Engineer: The target is a Dual OB-containing domain-containing protein from Gammaproteobacteria, possibly just one domain of it.

Target sequence: MPLITFIVLAKSIKHKKFCIAGKRFSNGTIGEWIRPVNATDSNSDALTYNDIEYSNNQRPELFHITSFSYLKKTPHEIQCENYSIDTSFYWRKSGVFNKLNINQLLDNPQNLWYNNFSSYNGENDRFPIALVKRPMQSLYFVNVCNLKIRVKRECIDFGNDLKRFRGFFTYNGINYGLIITDPKIYSAYGQQKEDTYDFGDCYITFSTAPHTDEYCYKFITAIIK

Starting nanobody, numbered sequentially along the chain: QVQLQESGGGLVQPGGSLRLSCSASGSTSGISVMGWYRQALGKQRELVANILTDGLAVYIDSVKGRFTISRDNAKNMVYLQMNSLKPEDTAVYFCNAEDGLSKGRGIIQLYWGQGTQVTVSS

Backbone model:
Amino acid sequence: MPLITFIVLAKSIKHKKFCIAGKRFSNGTIGEWIRPVNATDSNSDALTYNDIEYSNNQRPELFHITSFSYLKKTPHEIQCENYSIDTSFYWRKSGVFNKLNINQLLDNPQNLWYNNFSSYNGENDRFPIALVKRPMQSLYFVNVCNLKIRVKRECIDFGNDLKRFRGFFTYNGINYGLIITDPKIYSAYGQQKEDTYDFGDCYITFSTAPHTDEYCYKFITAIIK
Amino acid sequence: QVQLQESGGGLVQPGGSLRLSCSASGSTSGISVMGWYRQALGKQRELVANILTDGLAVYIDSVKGRFTISRDNAKNMVYLQMNSLKPEDTAVYFCNAEDGLSKGRGIIQLYWGQGTQVTVSS
């Protein structure tokens, strides 16, 4: 039975579906990024609650050492880490990664992808898909100093709730202002007034994904302190 | 249906080594975990080590650093290399296999070998 075991470093929610990612883990060795996807929906790679379920009605959390059955590697042009899951099997929790060893999980990119492209509300938060040299790693785990969280209503679409959460920080001399998709931030700051809040030093999982406007957008998908 | 056959048990002096082997046959494509359990006289069967198809190995504390589990997926074989054996390791050792837990079944399907005796005695 084909299995992958990985350390969960991102779990974000959009439209009642999950994006999960982490680093391969086998025999005490930390390997490449893994992005489990559901390939049965032609419009979405996102995972349902049932897709990520353990047999005891629990689900993966950050730092779980978890295993899933996969059908095949399914790389996208900009997301080389994708594996399609076998939805007929439960996922398996094999343990929890010791957070005292968190520095073993770090990447060391020079830049967070391509820079000098900003949306109206962000800073270095996107890049044209046309610039991408393939294959491209779509995930990073990085130590960030002095993160600030901005709570602001942004006009993104015609929806009812436009409140957005952005993280502002400097990494390797470059300023970033990226959308936060970590559900813990929604819970912690959802009732706060519009302002910019000091968060401090943390570990961040960054991800990038293509959008229909022909940009890839950069996201803060997990914040760990 | 899965059939498991163990080999490599026997009598050994303290500090000695043995290598257990287990072959799996039949409908093996659904197996997610293989491993070894042991049962000493008058005691309950306990896990010793297991290994997932991707090579993740888990050991009980009393055998860490002395025992090594490995598998050959192409041959459907699992091995237990037992070094620095102690009298407390004396038991019947059972090969075990576990299917991936299907959402349609609701229970874990387990398969057992017949067991092989390991005796550590001076």

Analyst: All structures and binding effects here are computed; nothing is measured.

Engineer: The first trial is L101V with S102P in CDR3. L101 packs against target S55 and Y90 and forms a backbone hydrogen bond with Y90, while S102 grazes target S88, F89 and Y90. Does predicted binding drop?

Analyst: No, it climbs, and this variant becomes the parent. V101 gives up S55 but keeps its Y90 contacts, P102 rests against F89, and binder G104 gains a backbone hydrogen bond to Y90. Branched valine and rigid proline may steady the loop beside these aromatic rings, though their contributions cannot be separated.

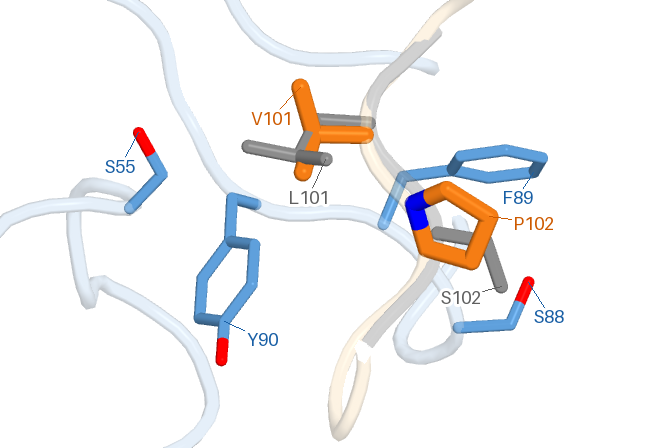
L101V and S102P near target S55, S88, F89 and Y90, with old side chains gray, new ones orange and target residues blue. Dashes in these pictures mark polar contacts in a single prediction; the discussion ignores those that don't recur across predictions.

Engineer: Next come S32L in CDR1 and G100Q in CDR3. S32 packs against target M1, and G100 brushes target M1 and F89. Which way does affinity shift?

Analyst: Downward; predicted affinity falls sharply, and no reliable binding mode emerges. Enlarging both small residues may crowd M1.

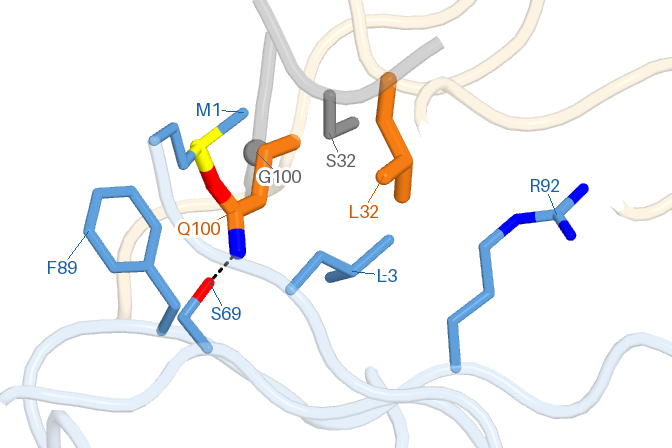
S32L and G100Q with target M1, L3 and F89.

Engineer: Take L56F in CDR2 with K103F in CDR3. L56 lies against target T5 and F25. K103 hydrogen-bonds to the backbones of target N50, T87 and S88, and packs along T87 through Y90. Would binding remain the same?

Analyst: No, it is predicted to decrease greatly, leaving the placement uncertain. Phenylalanine lacks lysine's amino group for bonding to backbone oxygens, a plausible cause, although L56F may contribute.

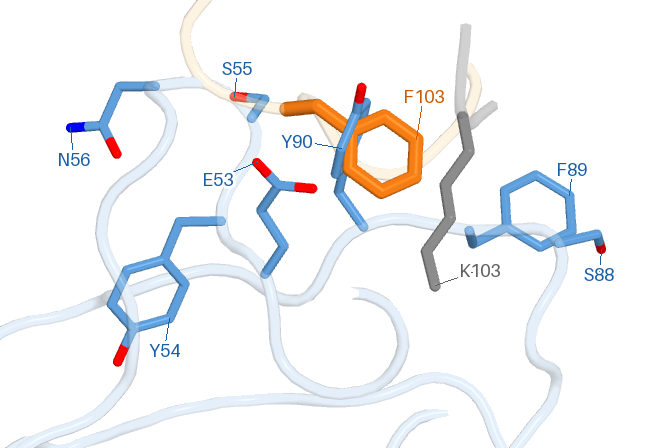
K103F overlaid on the parent's pose, near target S88, F89 and Y90.

Engineer: How does S32K with P102G rank against the parent? S32 touches target M1, and P102 touches target F89.

Analyst: Far below it in predicted binding, with no dependable pose. Lysine brings bulk and charge beside a nonpolar side chain, while glycine removes proline's ring and loosens the loop. Either could be responsible.

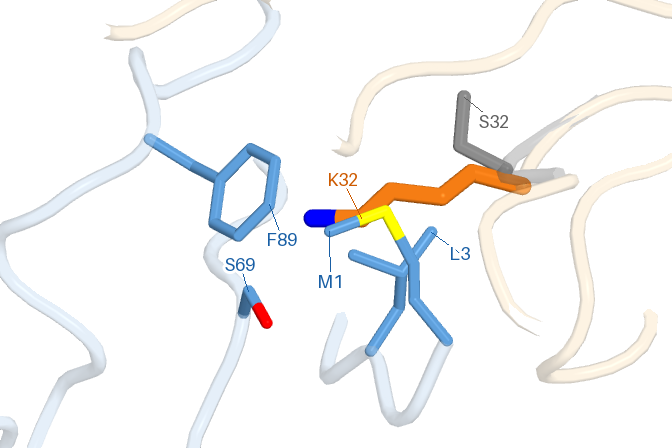
S32K overlaid on the parent's pose, near target M1, L3 and F89.

Engineer: S29 and I31 in CDR1 both hydrogen-bond to target M1, backbone to backbone. What are S29V and I31L likely to do to binding?

Analyst: Likely diminish it. Those bonds survive, and binder D54 even gains a backbone hydrogen bond to target S26, so the contacts do not explain the decline.

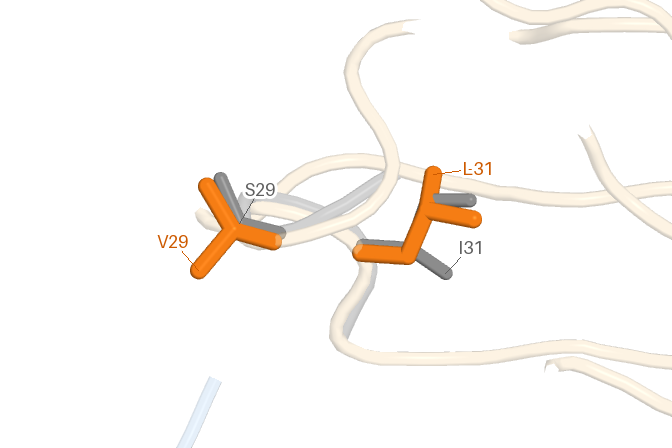
S29V and I31L, with no target residue close enough to be drawn.

Engineer: Judge L52E with K103Q. L52 in CDR2 packs against target L3, and K103 still bonds to the backbones of target N50, T87 and S88. Does binding drop?

Analyst: Yes, the prediction drops steeply, and the complex is no longer well defined. Glutamate puts a charge against a hydrophobic leucine, and glutamine lacks lysine's reach and positive charge. Both changes look unfavorable, but neither is tested alone.

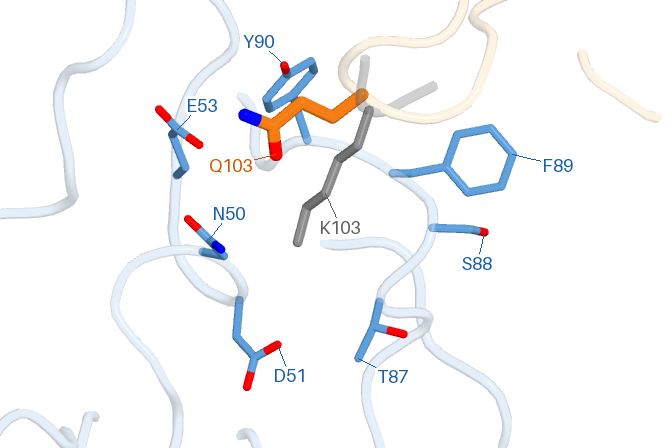
K103Q overlaid on the parent's pose, near target N50, T87, S88 and Y90.

Engineer: Predict the direction for L56Y with L110V. L56 contacts target T5 and F25, while L110 in CDR3 has no lasting target contact.

Analyst: Upward; affinity likely rises a lot, making this the new parent. Y56 retains T5 and F25 and also reaches target I65 and S94, although binder G55 and A57 lose backbone hydrogen bonds to target N27. V110 makes no steady contact. The broad ring covering a largely hydrophobic patch is the likelier explanation, but an indirect effect of V110 remains possible. This also suggests that an aromatic residue at 56 was not the main trouble in the L56F and K103F pair.

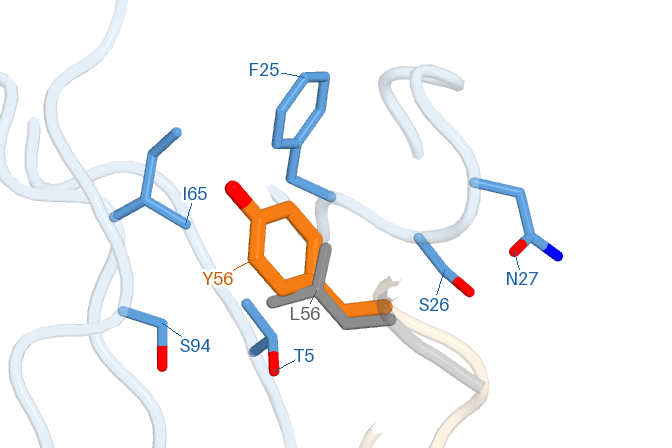
L56Y with target T5, F25, I65 and S94.

Engineer: S32L and G100Q return on this parent. S32 still lies against target M1, and G100 skims target M1 and F89. Would binding stay the same?

Analyst: No, it is predicted to decrease, though this time a pose holds. L32 packs against target M1 and L3, while Q100 packs against M1 and F89 and hydrogen-bonds to target S69. However, binder S29, I31 and T53 all lose their hydrogen bonds to M1's backbone. The added bulk seems to displace the target's N-terminus, costing more than the new contacts return.

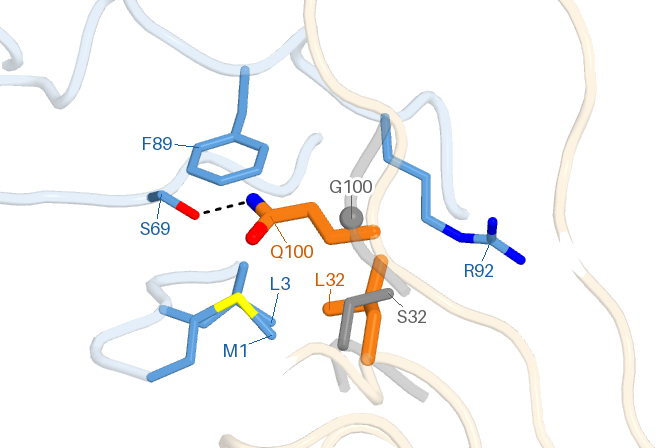
S32L and G100Q with target M1, L3, S69 and F89.

Engineer: Where does G30R with D54E rank? G30 in CDR1 grazes target M1. D54 in CDR2 packs along target L3, I4 and T5, hydrogen-bonds to T5's side chain and backbone, and bonds through its own backbone to target S26.

Analyst: Below the parent in the predictions. R30 rests on target F89. E54 keeps most contacts but loses the bond to T5's backbone, and binder E98 loses its salt bridge with target R92. Glutamate's extra carbon may misplace the carboxylate, though R30 could share the blame.

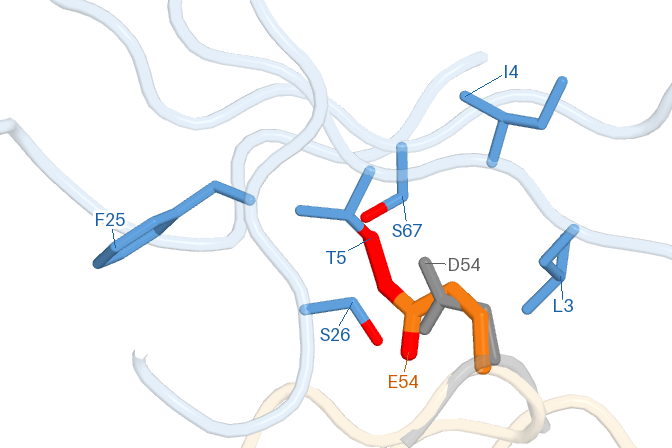
D54E with target L3, I4, T5 and S26.

Engineer: What is G30P with T53V likely to do? G30 only skims target M1, while T53 in CDR2 hydrogen-bonds to its backbone.

Analyst: Likely diminish binding severely; no convincing arrangement emerges. Valine resembles threonine in shape but lacks the hydroxyl for that bond, and proline could distort CDR1 between the residues holding M1.

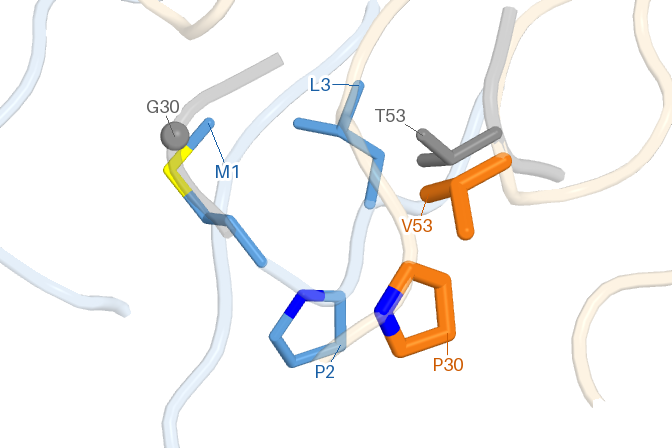
G30P and T53V with target M1, P2 and L3.

Engineer: Consider G55N with G104L. G55 in CDR2 lightly touches target S26 and N27, and G104 in CDR3 has a backbone hydrogen bond to target Y90. Does binding drop?

Analyst: No, it is predicted to hold about steady, so the parent stays. N55 remains peripheral, L104 makes no lasting contact, and the salt bridge from binder E98 to target R92 disappears. Neither lost interaction seems essential.

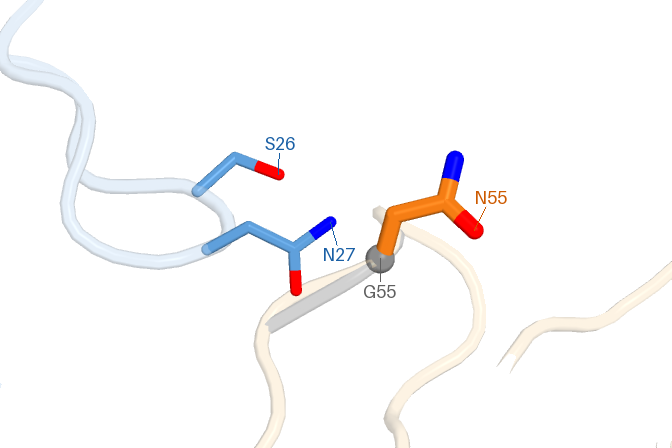
G55N with target S26 and N27.

Engineer: Which way do I31S and L52F move affinity? I31 shares a backbone hydrogen bond with target M1, and L52 packs against target L3.

Analyst: Downward; the expected loss is large, and the pose becomes unreliable. Serine may remove hydrophobic support for CDR1, or phenylalanine may fit poorly in leucine's space.

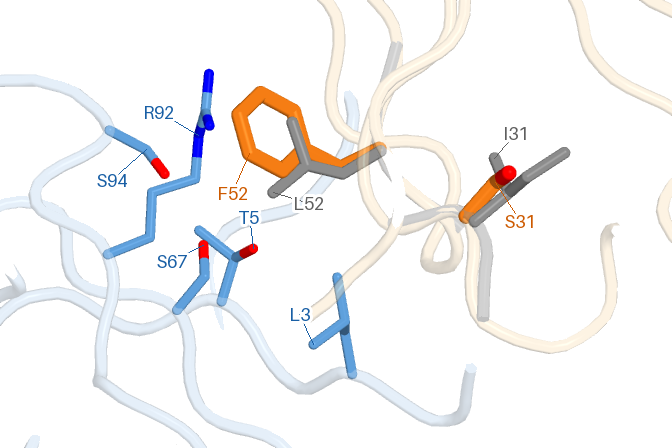
L52F and I31S overlaid on the parent's pose, near target L3, T5 and R92.

Engineer: D54 bonds to target T5 and S26, and E98 in CDR3 pairs with target R92. With D54H and E98R, would binding remain the same?

Analyst: No, it would be expected to fall greatly, with no trustworthy placement. Histidine probably cannot reproduce aspartate's bonding to T5, and R98 would face another positive charge. Since the salt bridge can vanish harmlessly, its loss alone is an unlikely explanation.

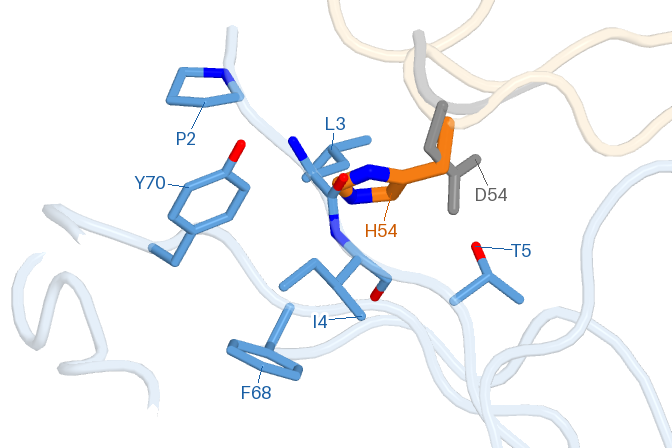
D54H overlaid on the parent's pose, near target L3, I4 and T5.

Engineer: How should G30R with D54W be ranked? G30 sits lightly against target M1, and D54 lies along the target strand from L3 to T5.

Analyst: Far below the parent in modelled binding, without a settled pose. R30 accompanied a milder loss with E54, so the further damage points to tryptophan, which is bulky and has no carboxylate to offer T5.

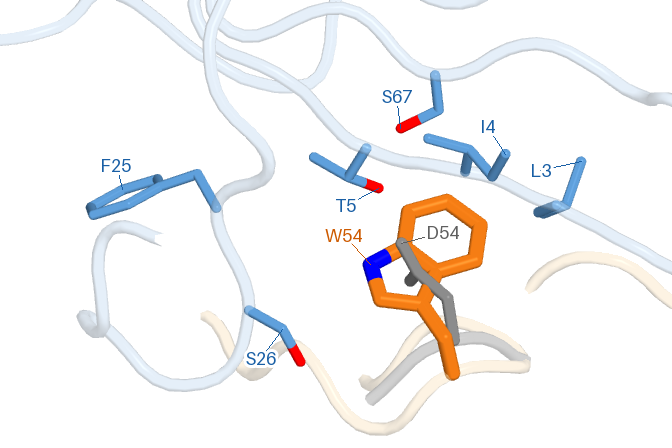
D54W overlaid on the parent's pose, near target L3, I4, T5 and S26.

Engineer: What about I31N with V101T? I31 bonds to target M1 through the backbone, and V101 does likewise with target Y90 while packing against it.

Analyst: They likely diminish binding greatly, and the docking becomes uncertain. Both replace hydrophobic side chains with polar ones. Backbone bonds could in principle survive, so weaker loop support or poorer packing on Y90 is a reasonable guess.

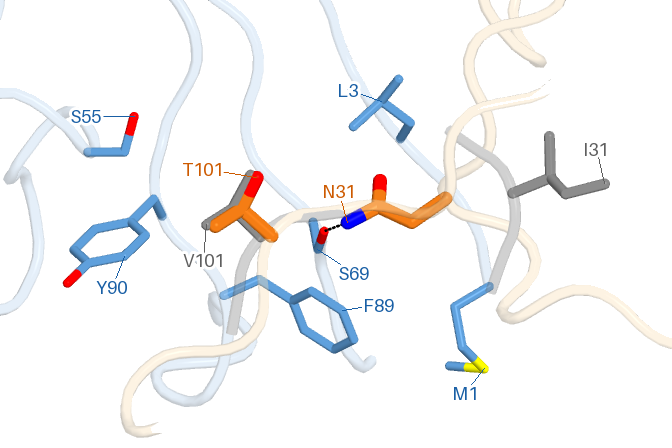
I31N and V101T with target M1, F89 and Y90.

Engineer: Judge S29G with D54L. S29 has a backbone hydrogen bond with target M1, and D54's side chain bonds to target T5. Does binding drop?

Analyst: Yes, predicted binding drops heavily, and no clear pose remains. Leucine roughly matches aspartate's shape, but its side chain cannot hydrogen-bond. Glycine may also loosen CDR1. Still, every variant replacing D54 has fared worse, and the one keeping a carboxylate suffered least.

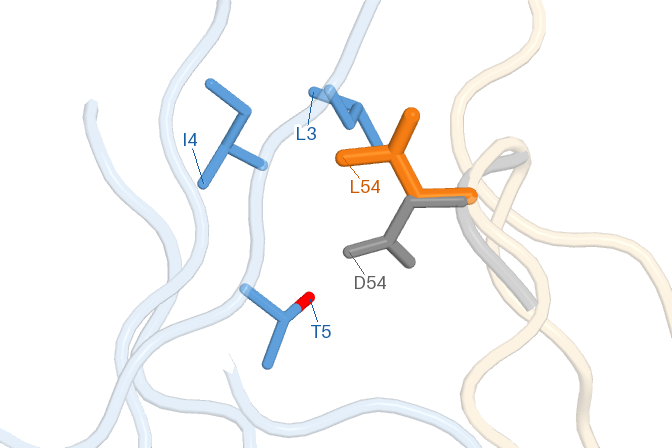
D54L overlaid on the parent's pose, near target L3, I4 and T5.

Engineer: Predict the shift for G30L with I108L. G30 grazes target M1, and I108 in CDR3 has no stable target contact.

Analyst: Upward; affinity likely rises, and this becomes the parent. L30 only brushes target M1 and F89, and L108 still makes no steady contact. Binder E98 loses its salt bridge, and K103 stops packing against target T87. These contacts leave the gain unexplained.

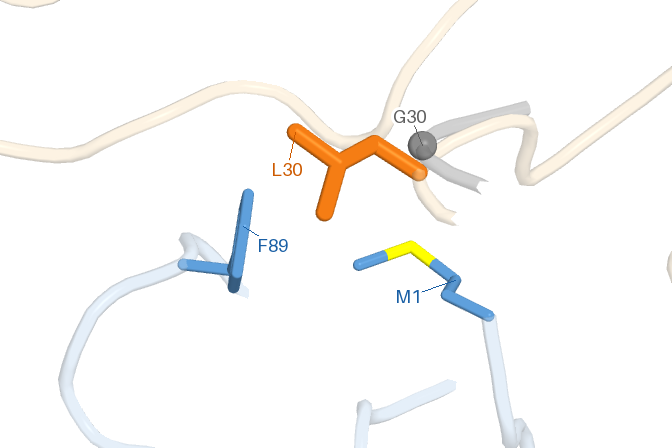
G30L with target M1 and F89.

Engineer: Which design is best overall?

Analyst: That one, predicted to bind far better than the start, with a confidently modelled interface. It carries G30L, L56Y, L101V, S102P, I108L and L110V.

Final sequence: QVQLQESGGGLVQPGGSLRLSCSASGSTSLISVMGWYRQALGKQRELVANILTDGYAVYIDSVKGRFTISRDNAKNMVYLQMNSLKPEDTAVYFCNAEDGVPKGRGILQVYWGQGTQVTVSS

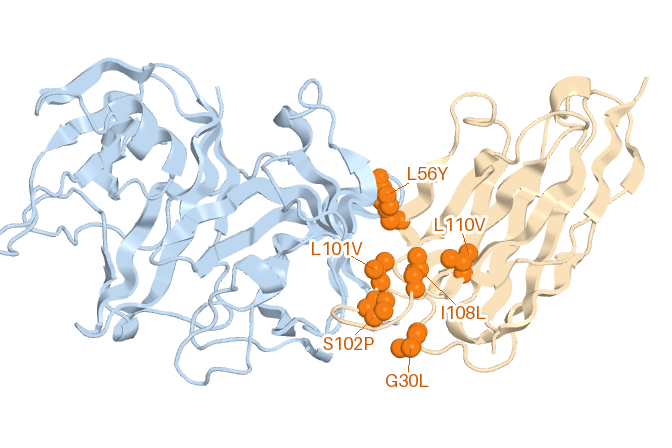
The final complex, with the target pale blue, the binder pale orange and side chains differing from the start as orange spheres.

Engineer: What does this target want from a binder?

Analyst: Because substitutions came in pairs, individual preferences are inferences. The predictions favor holding target M1 through the backbones of binder S29 and I31 and the hydroxyl of T53, with a hydrophobic residue at 31 and small ones at 32 and 100.

In CDR2, they favor a short carboxylate at 54 for target T5 and tyrosine at 56 across target T5, F25, I65 and S94. Leucine remains the choice at 52, where it ends up against target R92. In CDR3, they favor V101 against target Y90, P102 against F89, and K103 lying along S88 through Y90 and bonding to the backbones of N50 and S88.

Binder positions 55 and 104 look tolerant, and the E98 salt bridge looks dispensable. The predictions argue against replacing D54 or K103, making 31 or 101 polar, and adding bulk that costs the hydrogen bonds to the target's N-terminus.